Mutating a minibinder against dihydroorotate dehydrogenase

The target is dihydroorotate dehydrogenase from Planctomycetota, possibly a single domain of it.

Target sequence: MSVLIVGGDHLGSIPKELDKIGVNDIKHLAGRSNQKMRNSIPESMDFIIVLCDYVNHNLSHKIKEYASLKEIPVVYAKRSWSSIYQKIKDNQCQLKKKGLLFPLN

Starting binder sequence: EEEEEEEESELVRKFTKLARKHYKELEEFIKEAAKKGLIGTDEFKDEVYFEIFILELIARSKKLSAYTKKEIARVLKLANEALARA

The two are predicted to dock like this:
């Protein structure tokens, strides 16, 4: 399962925790000057996490428009594992409808 | 079959509209920032970097015409040049 994470300057333990729930292909677009990501932009992703603390509202809206056209689910969270986990749980029905199953306790 | 073809044509049209909205807004943003002397600010750089990423995502879509992809590439070049001069 693959995810694009947008925002934040460092993910800390988030990639390790995502791997534990079956998300093992992680691309991260940091909020500032991560130009290396431009050479590895994924053509497809299963869902997007937007770290709303690091992404302005205009950019969040544009990501939502893109994701809607591609029918990719978007999860909005703070930059913490607890927030991301909670938002995945809160959106579990929508994610399941897109074929995304998470081994959650 | 005709419904499926019409839906794909509509999806192409929606992607084209999104792409045009995006590259026109980015080009205008850069022009206005240049007039106001804002090209070197952190806010400008953050906004342009994210806009470049989104345009590159859209440009990888197989749903876009060669003309639209060429316009995206032109504006991406302008944006990268503006960042390099910051």
């Amino acid at each position: 399962m693959s995810v694009l994470i947008v925002g934040g300057d460092h993910l800390g333990s988030i990639p390790k925790e995502l791997d534990k729930i079956g998300v093992n292909d992680i691309k991260h677009l940091a909020g500032r000057s991560n130009q290396k990501m431009r050479n590895s932009i994924p053509e497809s992703m299963d869902f997007i996490i937007v770290l709303c603390d690091y992404v302005n509202h205009n950019l969040s809206h544009k990501i939502k428009e893109y994701a809607s056209l591609k029918e990719i689910p978007v999860v909005y969270a703070k930059r913490s594992w607890s927030s991301i986990y909670q938002k995945i749980k809160d959106n579990q029905c929508q994610l399941k409808k897109k074929g995304l199953l998470f081994p959650l306790n | 079959e005709e419904e499926e073809e019409e839906e794909e044509s509509e999806l192409v049209r929606k992607f084209t509209k999104l792409a045009r909205k995006h590259y026109k807004e980015l080009e205008e943003f850069i022009k206005e920032a240049a007039k106001k002397g804002l090209i070197g600010t952190d806010e400008f750089k953050d906004e342009v970097y994210f806009e470049i990423f989104i345009l590159e995502l859209i440009a990888r879509s197989k749903k876009l015409s060669a003309y639209t992809k060429k316009e995206i590439a032109r504006v991406l070049k302008l944006a990268n040049e503006a960042l390099a001069r910051a």

All structures and binding changes described here are computed predictions, not laboratory measurements.

The first variant changes the binder's phenylalanine 53 to tyrosine, glutamate 56 to methionine and leucine 57 to isoleucine. Its predicted association is disfavored relative to the reference, the best design so far, which for now is the starting binder. The original residues all touch target Ile41, and Phe53 also meets Leu4 and Leu29. A hydroxyl may suit this greasy patch poorly, but the variant has no reliable pose to check.

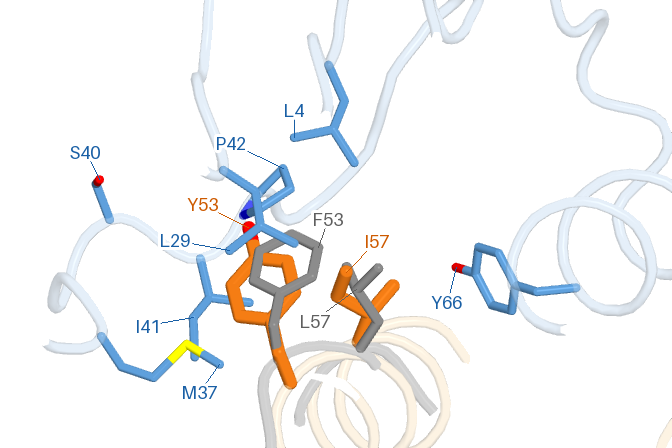
Phenylalanine 53 to tyrosine and leucine 57 to isoleucine near target Leu4, Leu29, Ile41 and Tyr66, with old side chains gray, new ones orange and target residues blue. In every panel, a dashed line is a polar contact in that particular model; the text goes by what most predictions agree on, which may be fewer bonds.

Next, leucine 18 becomes alanine and glutamate 25 becomes proline. The predicted hold is much looser, and the binder cannot be placed with confidence. Leu18 lies against target Glu65, Tyr66 and Leu69, while Glu25 pairs with target Lys62. Alanine offers little packing surface, and proline removes the charge and may distort the first helix.

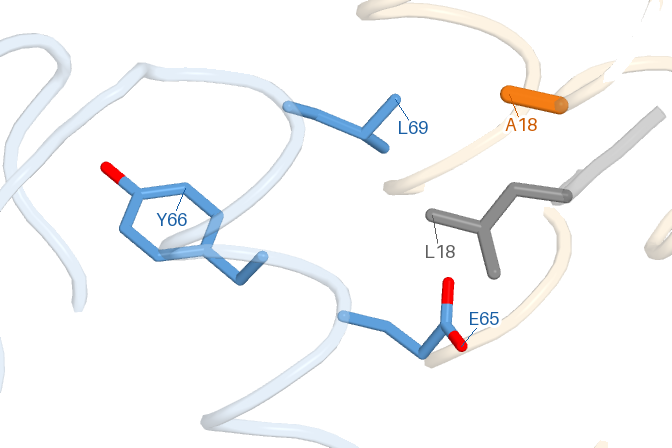
Leucine 18 to alanine beside target Glu65, Tyr66 and Leu69.

With glutamate 25 to glutamine, tyrosine 49 to lysine and arginine 60 to lysine, the variant is predicted to be a worse binder than the reference. Its pose is uncertain. Glutamine cannot keep the salt bridge to target Lys62, and replacing Tyr49, which rests on target Leu29, Asn34 and Arg38, may bring like charges together. Arg60 originally touches target Ile41.

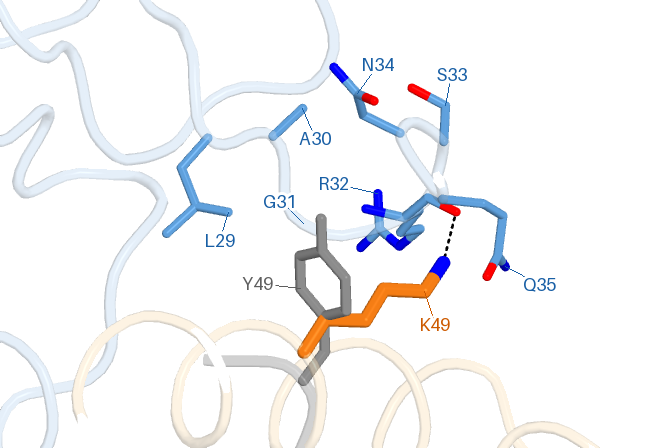
Tyrosine 49 to lysine beside the target stretch from Leu29 to Gln35.

For the binder carrying phenylalanine 53 to methionine, isoleucine 58 to valine and arginine 60 to valine, association is predicted to be disfavored. No dependable pose emerges. Losing the ring over target Leu4 and Leu29, and shortening the side chains against target Tyr66 and Ile41, plausibly thins the packing.

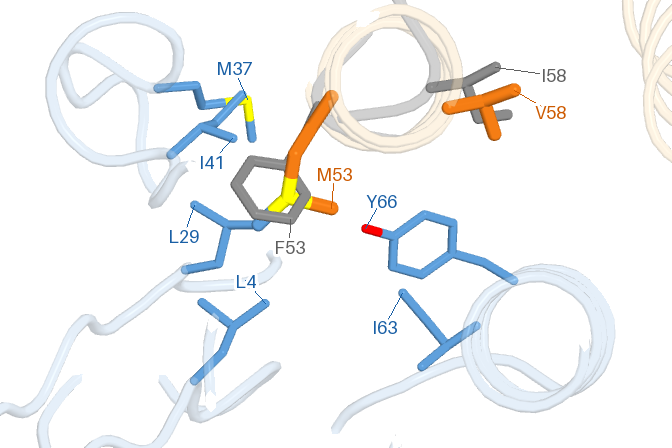
Phenylalanine 53 to methionine and isoleucine 58 to valine near target Leu4, Leu29, Ile41 and Tyr66.

Changing glutamate 51 to isoleucine and glutamate 56 to aspartate loosens the predicted hold. In the reference, Glu51 forms a salt bridge with target Lys62, and Glu56 leans on target Arg38 and Ile41. Aspartate is shorter and less suited to helices, but with the pose unresolved neither mutation can be singled out.

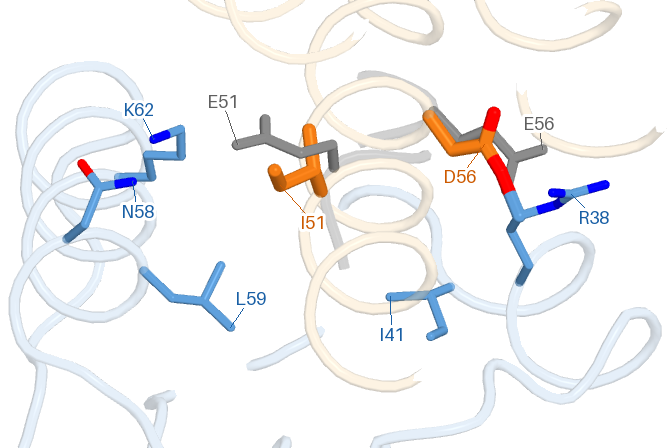
Glutamate 51 to isoleucine and glutamate 56 to aspartate with target Arg38, Ile41 and Lys62.

The variant with isoleucine 52 to methionine, leucine 57 to proline and isoleucine 58 to leucine is predicted to be a far worse binder, with no trustworthy placement. The original residues cover target Arg38, Ile41 and Tyr66. Proline is the likeliest culprit, since it lacks the backbone hydrogen bond donor needed within the second helix.

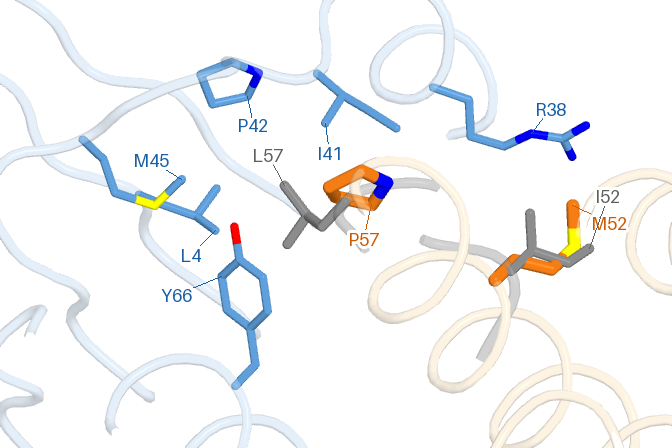
Leucine 57 to proline and isoleucine 52 to methionine, overlaid on the reference pose near target Arg38, Ile41 and Tyr66.

With leucine 18 to isoleucine, lysine 21 to isoleucine and tyrosine 49 to phenylalanine, predicted association is strongly disfavored. Lys21 can no longer pair with target Glu65, position 18 changes shape beside target Leu69, and the ring by target Arg38 loses its hydroxyl. The new pose is too uncertain to show which matters.

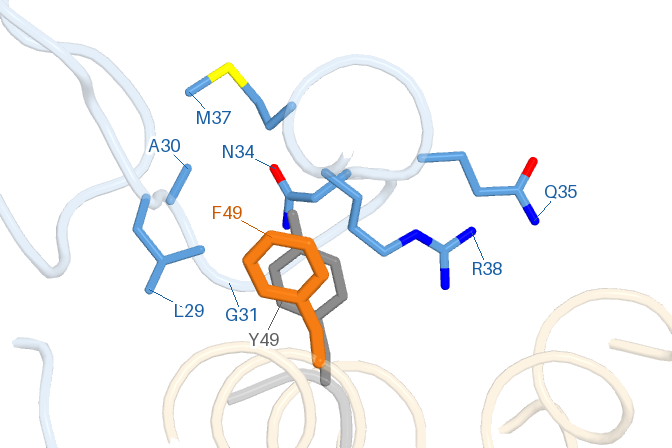
Tyrosine 49 to phenylalanine near target Leu29, Asn34, Met37 and Arg38.

Mutating glutamate 25 to leucine and glutamate 56 to proline gives a much looser predicted hold and no settled pose. Leucine cannot make the salt bridge to target Lys62, and proline probably disturbs the helix where it passes target Arg38 and Ile41.

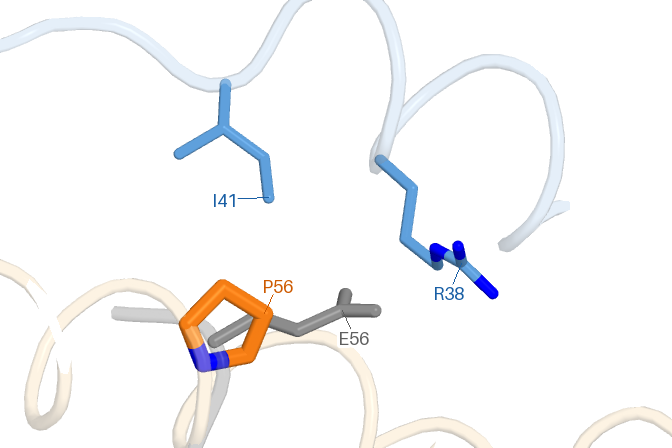
Glutamate 56 to proline beside target Arg38 and Ile41.

The variant with histidine 22 to phenylalanine and glutamate 51 to alanine is predicted to be a better binder and becomes the reference. His22 touches target Lys62, whereas Phe22 also reaches Glu65. Ala51 gives up the salt bridge to Lys62, and binder Ile54 now meets target Ile63. Charged side chains have nonpolar stems, and covering these may outweigh the lost ion pair, though the two mutations are not tested separately.

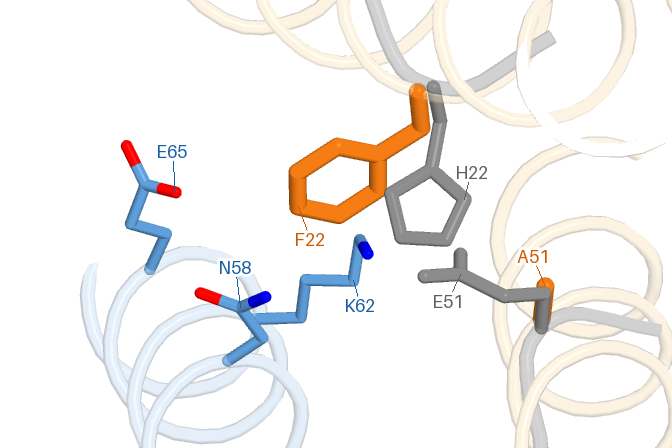
Histidine 22 to phenylalanine and glutamate 51 to alanine with target Asn58, Lys62 and Glu65.

For the binder carrying leucine 18 to phenylalanine, predicted association is on par with the reference, which stays. The ring keeps target Glu65 and Leu69 and adds Tyr66. However, binder Lys21 loses its salt bridge, and binder Tyr49 and Ile54 slip off target Asn34 and Ile63. The gains and losses appear to cancel.

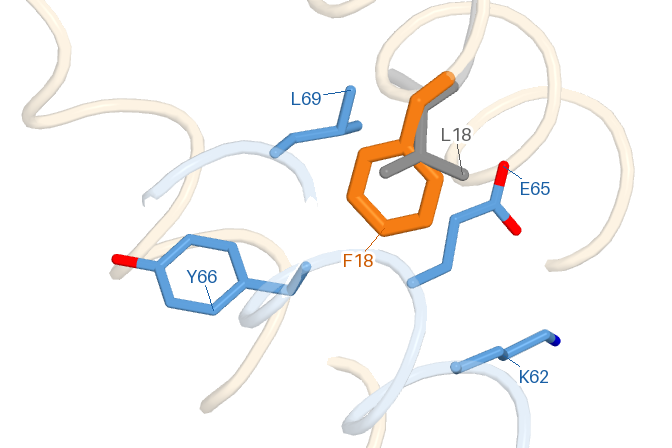
Leucine 18 to phenylalanine among target Lys62, Glu65, Tyr66 and Leu69.

Changing phenylalanine 50 to histidine tightens the predicted hold, and the mutation is carried forward. Histidine preserves the packing against target Leu29, Gly31 and Leu59 while hydrogen bonding to the backbone of Ala30 and Gly31. Binder Asp46 also gains hydrogen bonds to target Ser33, although some packing elsewhere is lost. The site seems to reward a ring that can also satisfy the loop's polar backbone.

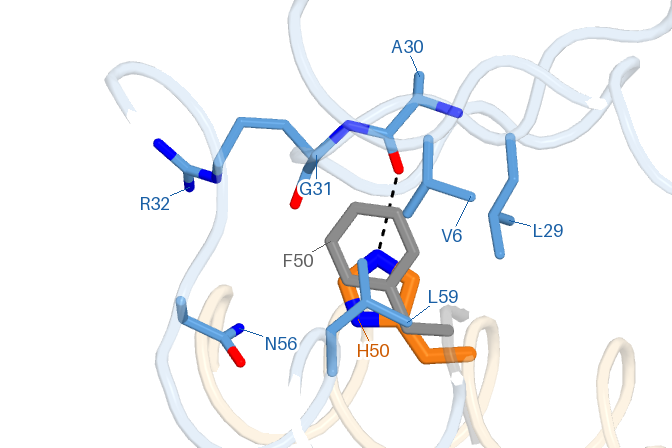
Phenylalanine 50 to histidine with target Leu29, Ala30, Gly31 and Leu59.

With phenylalanine 15 to methionine and isoleucine 58 to phenylalanine, the variant is predicted to bind about as well as the reference and is not kept. Met15 still touches target Leu69 and Lys70, Phe58 still meets target Tyr66, and binder Leu11 joins in at Leu69. These positions seem to accept different hydrophobic shapes.

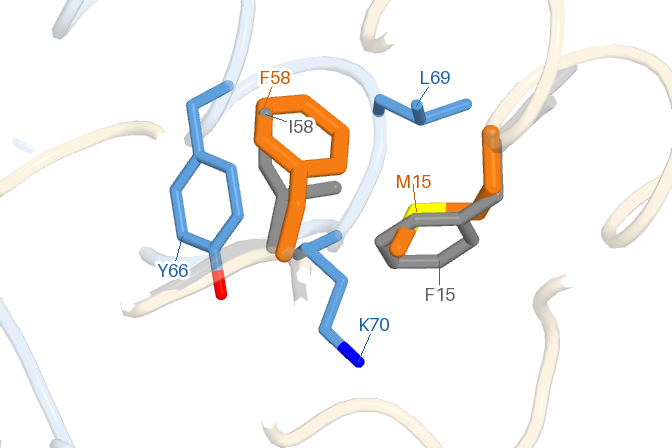
Phenylalanine 15 to methionine and isoleucine 58 to phenylalanine beside target Tyr66, Leu69 and Lys70.

For the binder carrying phenylalanine 22 to tyrosine, histidine 50 to tyrosine and arginine 60 to methionine, predicted association is strongly disfavored. Tyr22 adds hydrogen bonds to target Glu65 and the Lys62 backbone. Tyr50 keeps its packing but loses the backbone bonds, binder Asp46 releases target Ser33, and Met60 drops the salt bridge Arg60 makes here with target Glu43. The new bonds apparently cannot repay these losses.

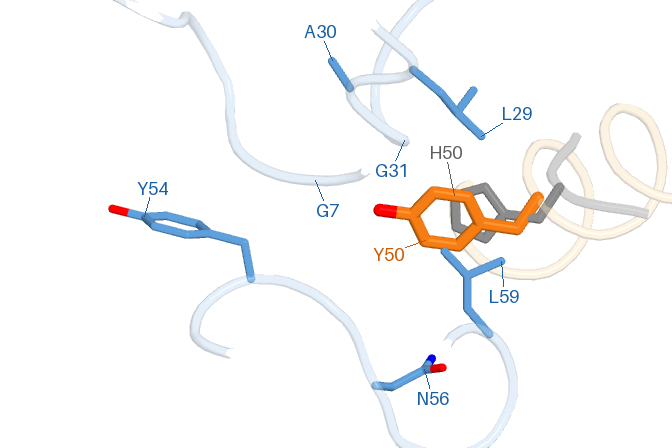
Histidine 50 to tyrosine with target Leu29, Ala30, Gly31 and Leu59.

Arginine 60 to lysine alone leaves the predicted hold neither tighter nor looser, so arginine stays. Lysine still rests on target Ile41 but makes no salt bridge with Glu43, suggesting that this ion pair contributes little.

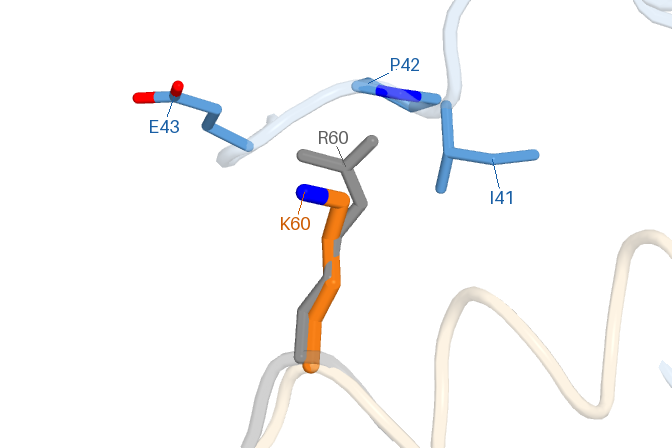
Arginine 60 to lysine beside target Ile41, Pro42 and Glu43.

The variant with lysine 21 to phenylalanine, phenylalanine 22 to tyrosine and glutamate 47 to lysine is predicted to be a far worse binder. Its placement is unreliable. It removes the charge that pairs with target Glu65, adds a hydroxyl beside target Lys62, and reverses the charge of a residue that hydrogen bonds to target Asn58. Any of these could contribute.

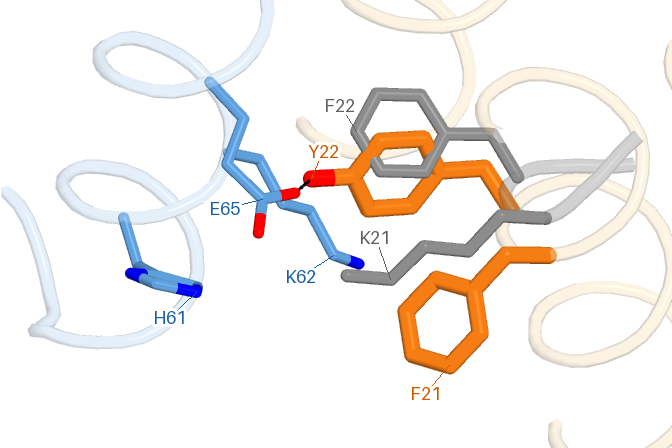
Lysine 21 to phenylalanine and phenylalanine 22 to tyrosine near target His61, Lys62 and Glu65.

With phenylalanine 15 to leucine, phenylalanine 53 to lysine and asparagine 80 to glutamate, predicted association is strongly disfavored. Leu15 keeps its partners, but Lys53 touches target Leu29 and Met37 while abandoning Leu4, Ile41 and Pro42. Position 80 loses its hydrogen bond to target Arg38, and binder Asp46 loses those to Ser33. Putting a charge on the hydrophobic patch is probably the main cost.

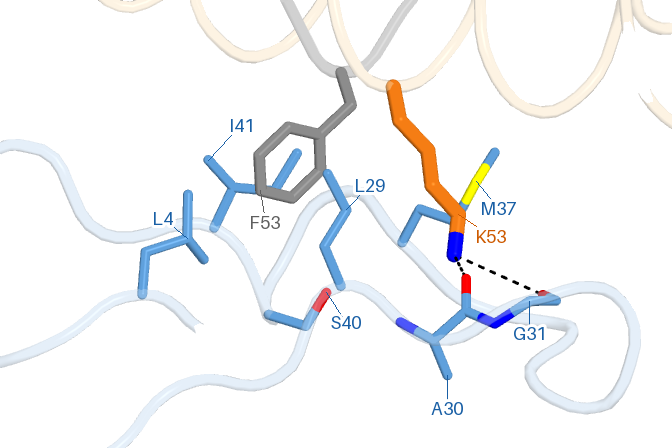
Phenylalanine 53 to lysine among target Leu4, Leu29, Met37 and Ile41.

Changing histidine 50 to glycine loosens the predicted hold. Glycine only grazes target Leu59, and the packing and hydrogen bonds around target Gly31 disappear. Binder Asp46 shifts to target Asn56, giving up its salt bridge with Arg32 and its bonds to Ser33. The histidine ring thus seems to organize neighboring contacts too.

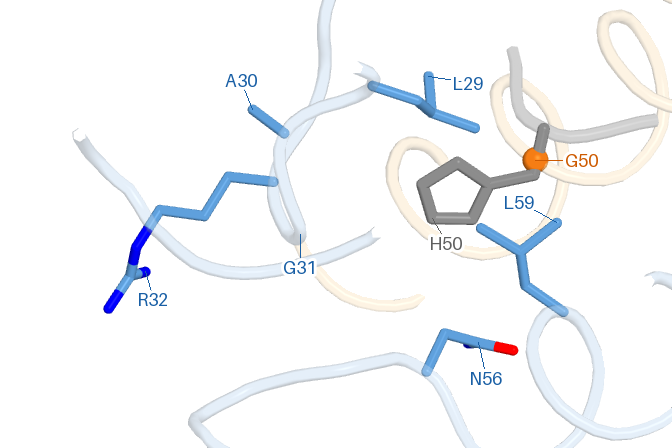
Histidine 50 to glycine with target Leu29, Gly31, Arg32, Asn56 and Leu59.

The variant with lysine 45 to isoleucine, glutamate 56 to isoleucine and leucine 57 to methionine is predicted to be a better binder and becomes the reference. Position 45 only brushes target Ser33 either way. Ile56 offers target Ile41 a nonpolar partner, while Met57 keeps target Pro42 and Tyr66 and exchanges Ile41 and Met45 for Leu4. A better hydrophobic fit is plausible, but no single mutation can be credited.

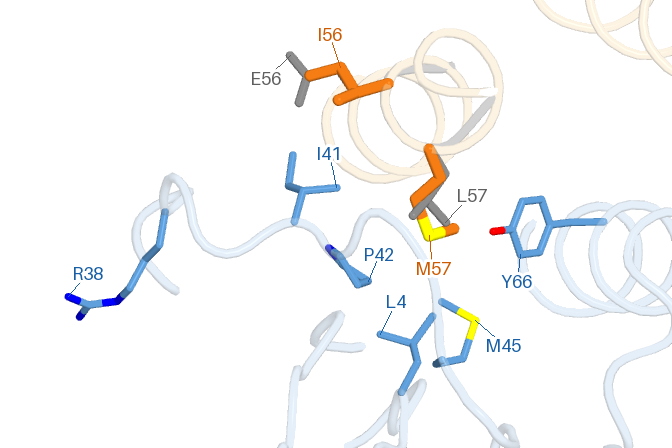
Leucine 57 to methionine and glutamate 56 to isoleucine near target Leu4, Ile41, Pro42 and Tyr66.

For the binder carrying lysine 63 to aspartate and leucine 76 to valine, predicted association is strongly disfavored, and no convincing pose is found. Neither original residue consistently touches the target, so contacts do not explain this. The binder's own fold may be disturbed.

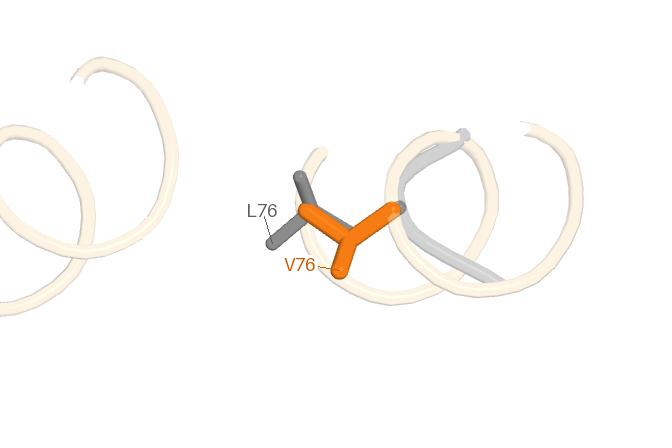
Leucine 76 to valine overlaid on the reference pose, with no target residue near enough to be drawn.

The best design overall therefore carries Phe22, Ile45, His50, Ala51, Ile56 and Met57. It is predicted to bind far better than the starting binder, with a confidently modelled interface.

Final binder sequence: EEEEEEEESELVRKFTKLARKFYKELEEFIKEAAKKGLIGTDEFIDEVYHAIFILIMIARSKKLSAYTKKEIARVLKLANEALARA

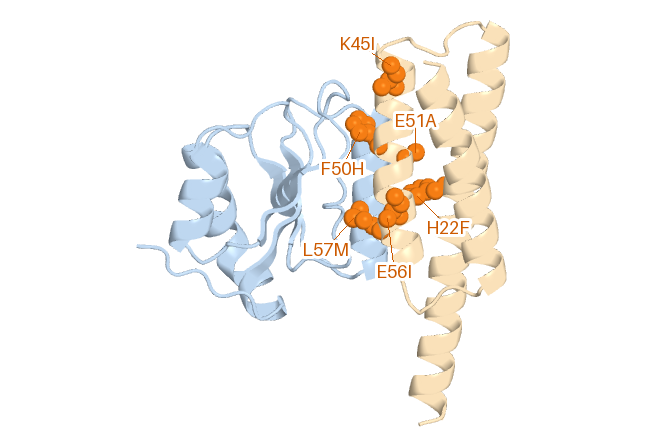
The whole final complex, with the target pale blue, the binder pale orange and side chains that differ from the start as orange spheres.

The predictions favor a binder whose second helix covers target Leu4, Leu29, Ile41, Pro42 and Tyr66 with hydrophobic side chains: phenylalanine at 53, isoleucine at 56, methionine at 57 and isoleucine or phenylalanine at 58. The clearest single preference is histidine at 50, which both packs and bonds to the target's Ala30 and Gly31 backbone, with binder Asp46 holding target Ser33 nearby. On the first helix, they favor sizeable nonpolar residues at 15 and 18 against target Leu69, and phenylalanine at 22 over target Lys62 and Glu65, tested together with alanine at 51. Binder Lys21 and Glu25 supply matching charges, while position 60 accepts arginine or lysine.

Variants are predicted to fare worse with proline in either contact helix, glycine or tyrosine at 50, a replacement for Phe53, or lost charges at 21 and 25. Apart from the glycine, these warnings come from combined mutations and are less certain. Even positions away from the target deserve care, since changing 63 and 76 together sharply weakens predicted binding.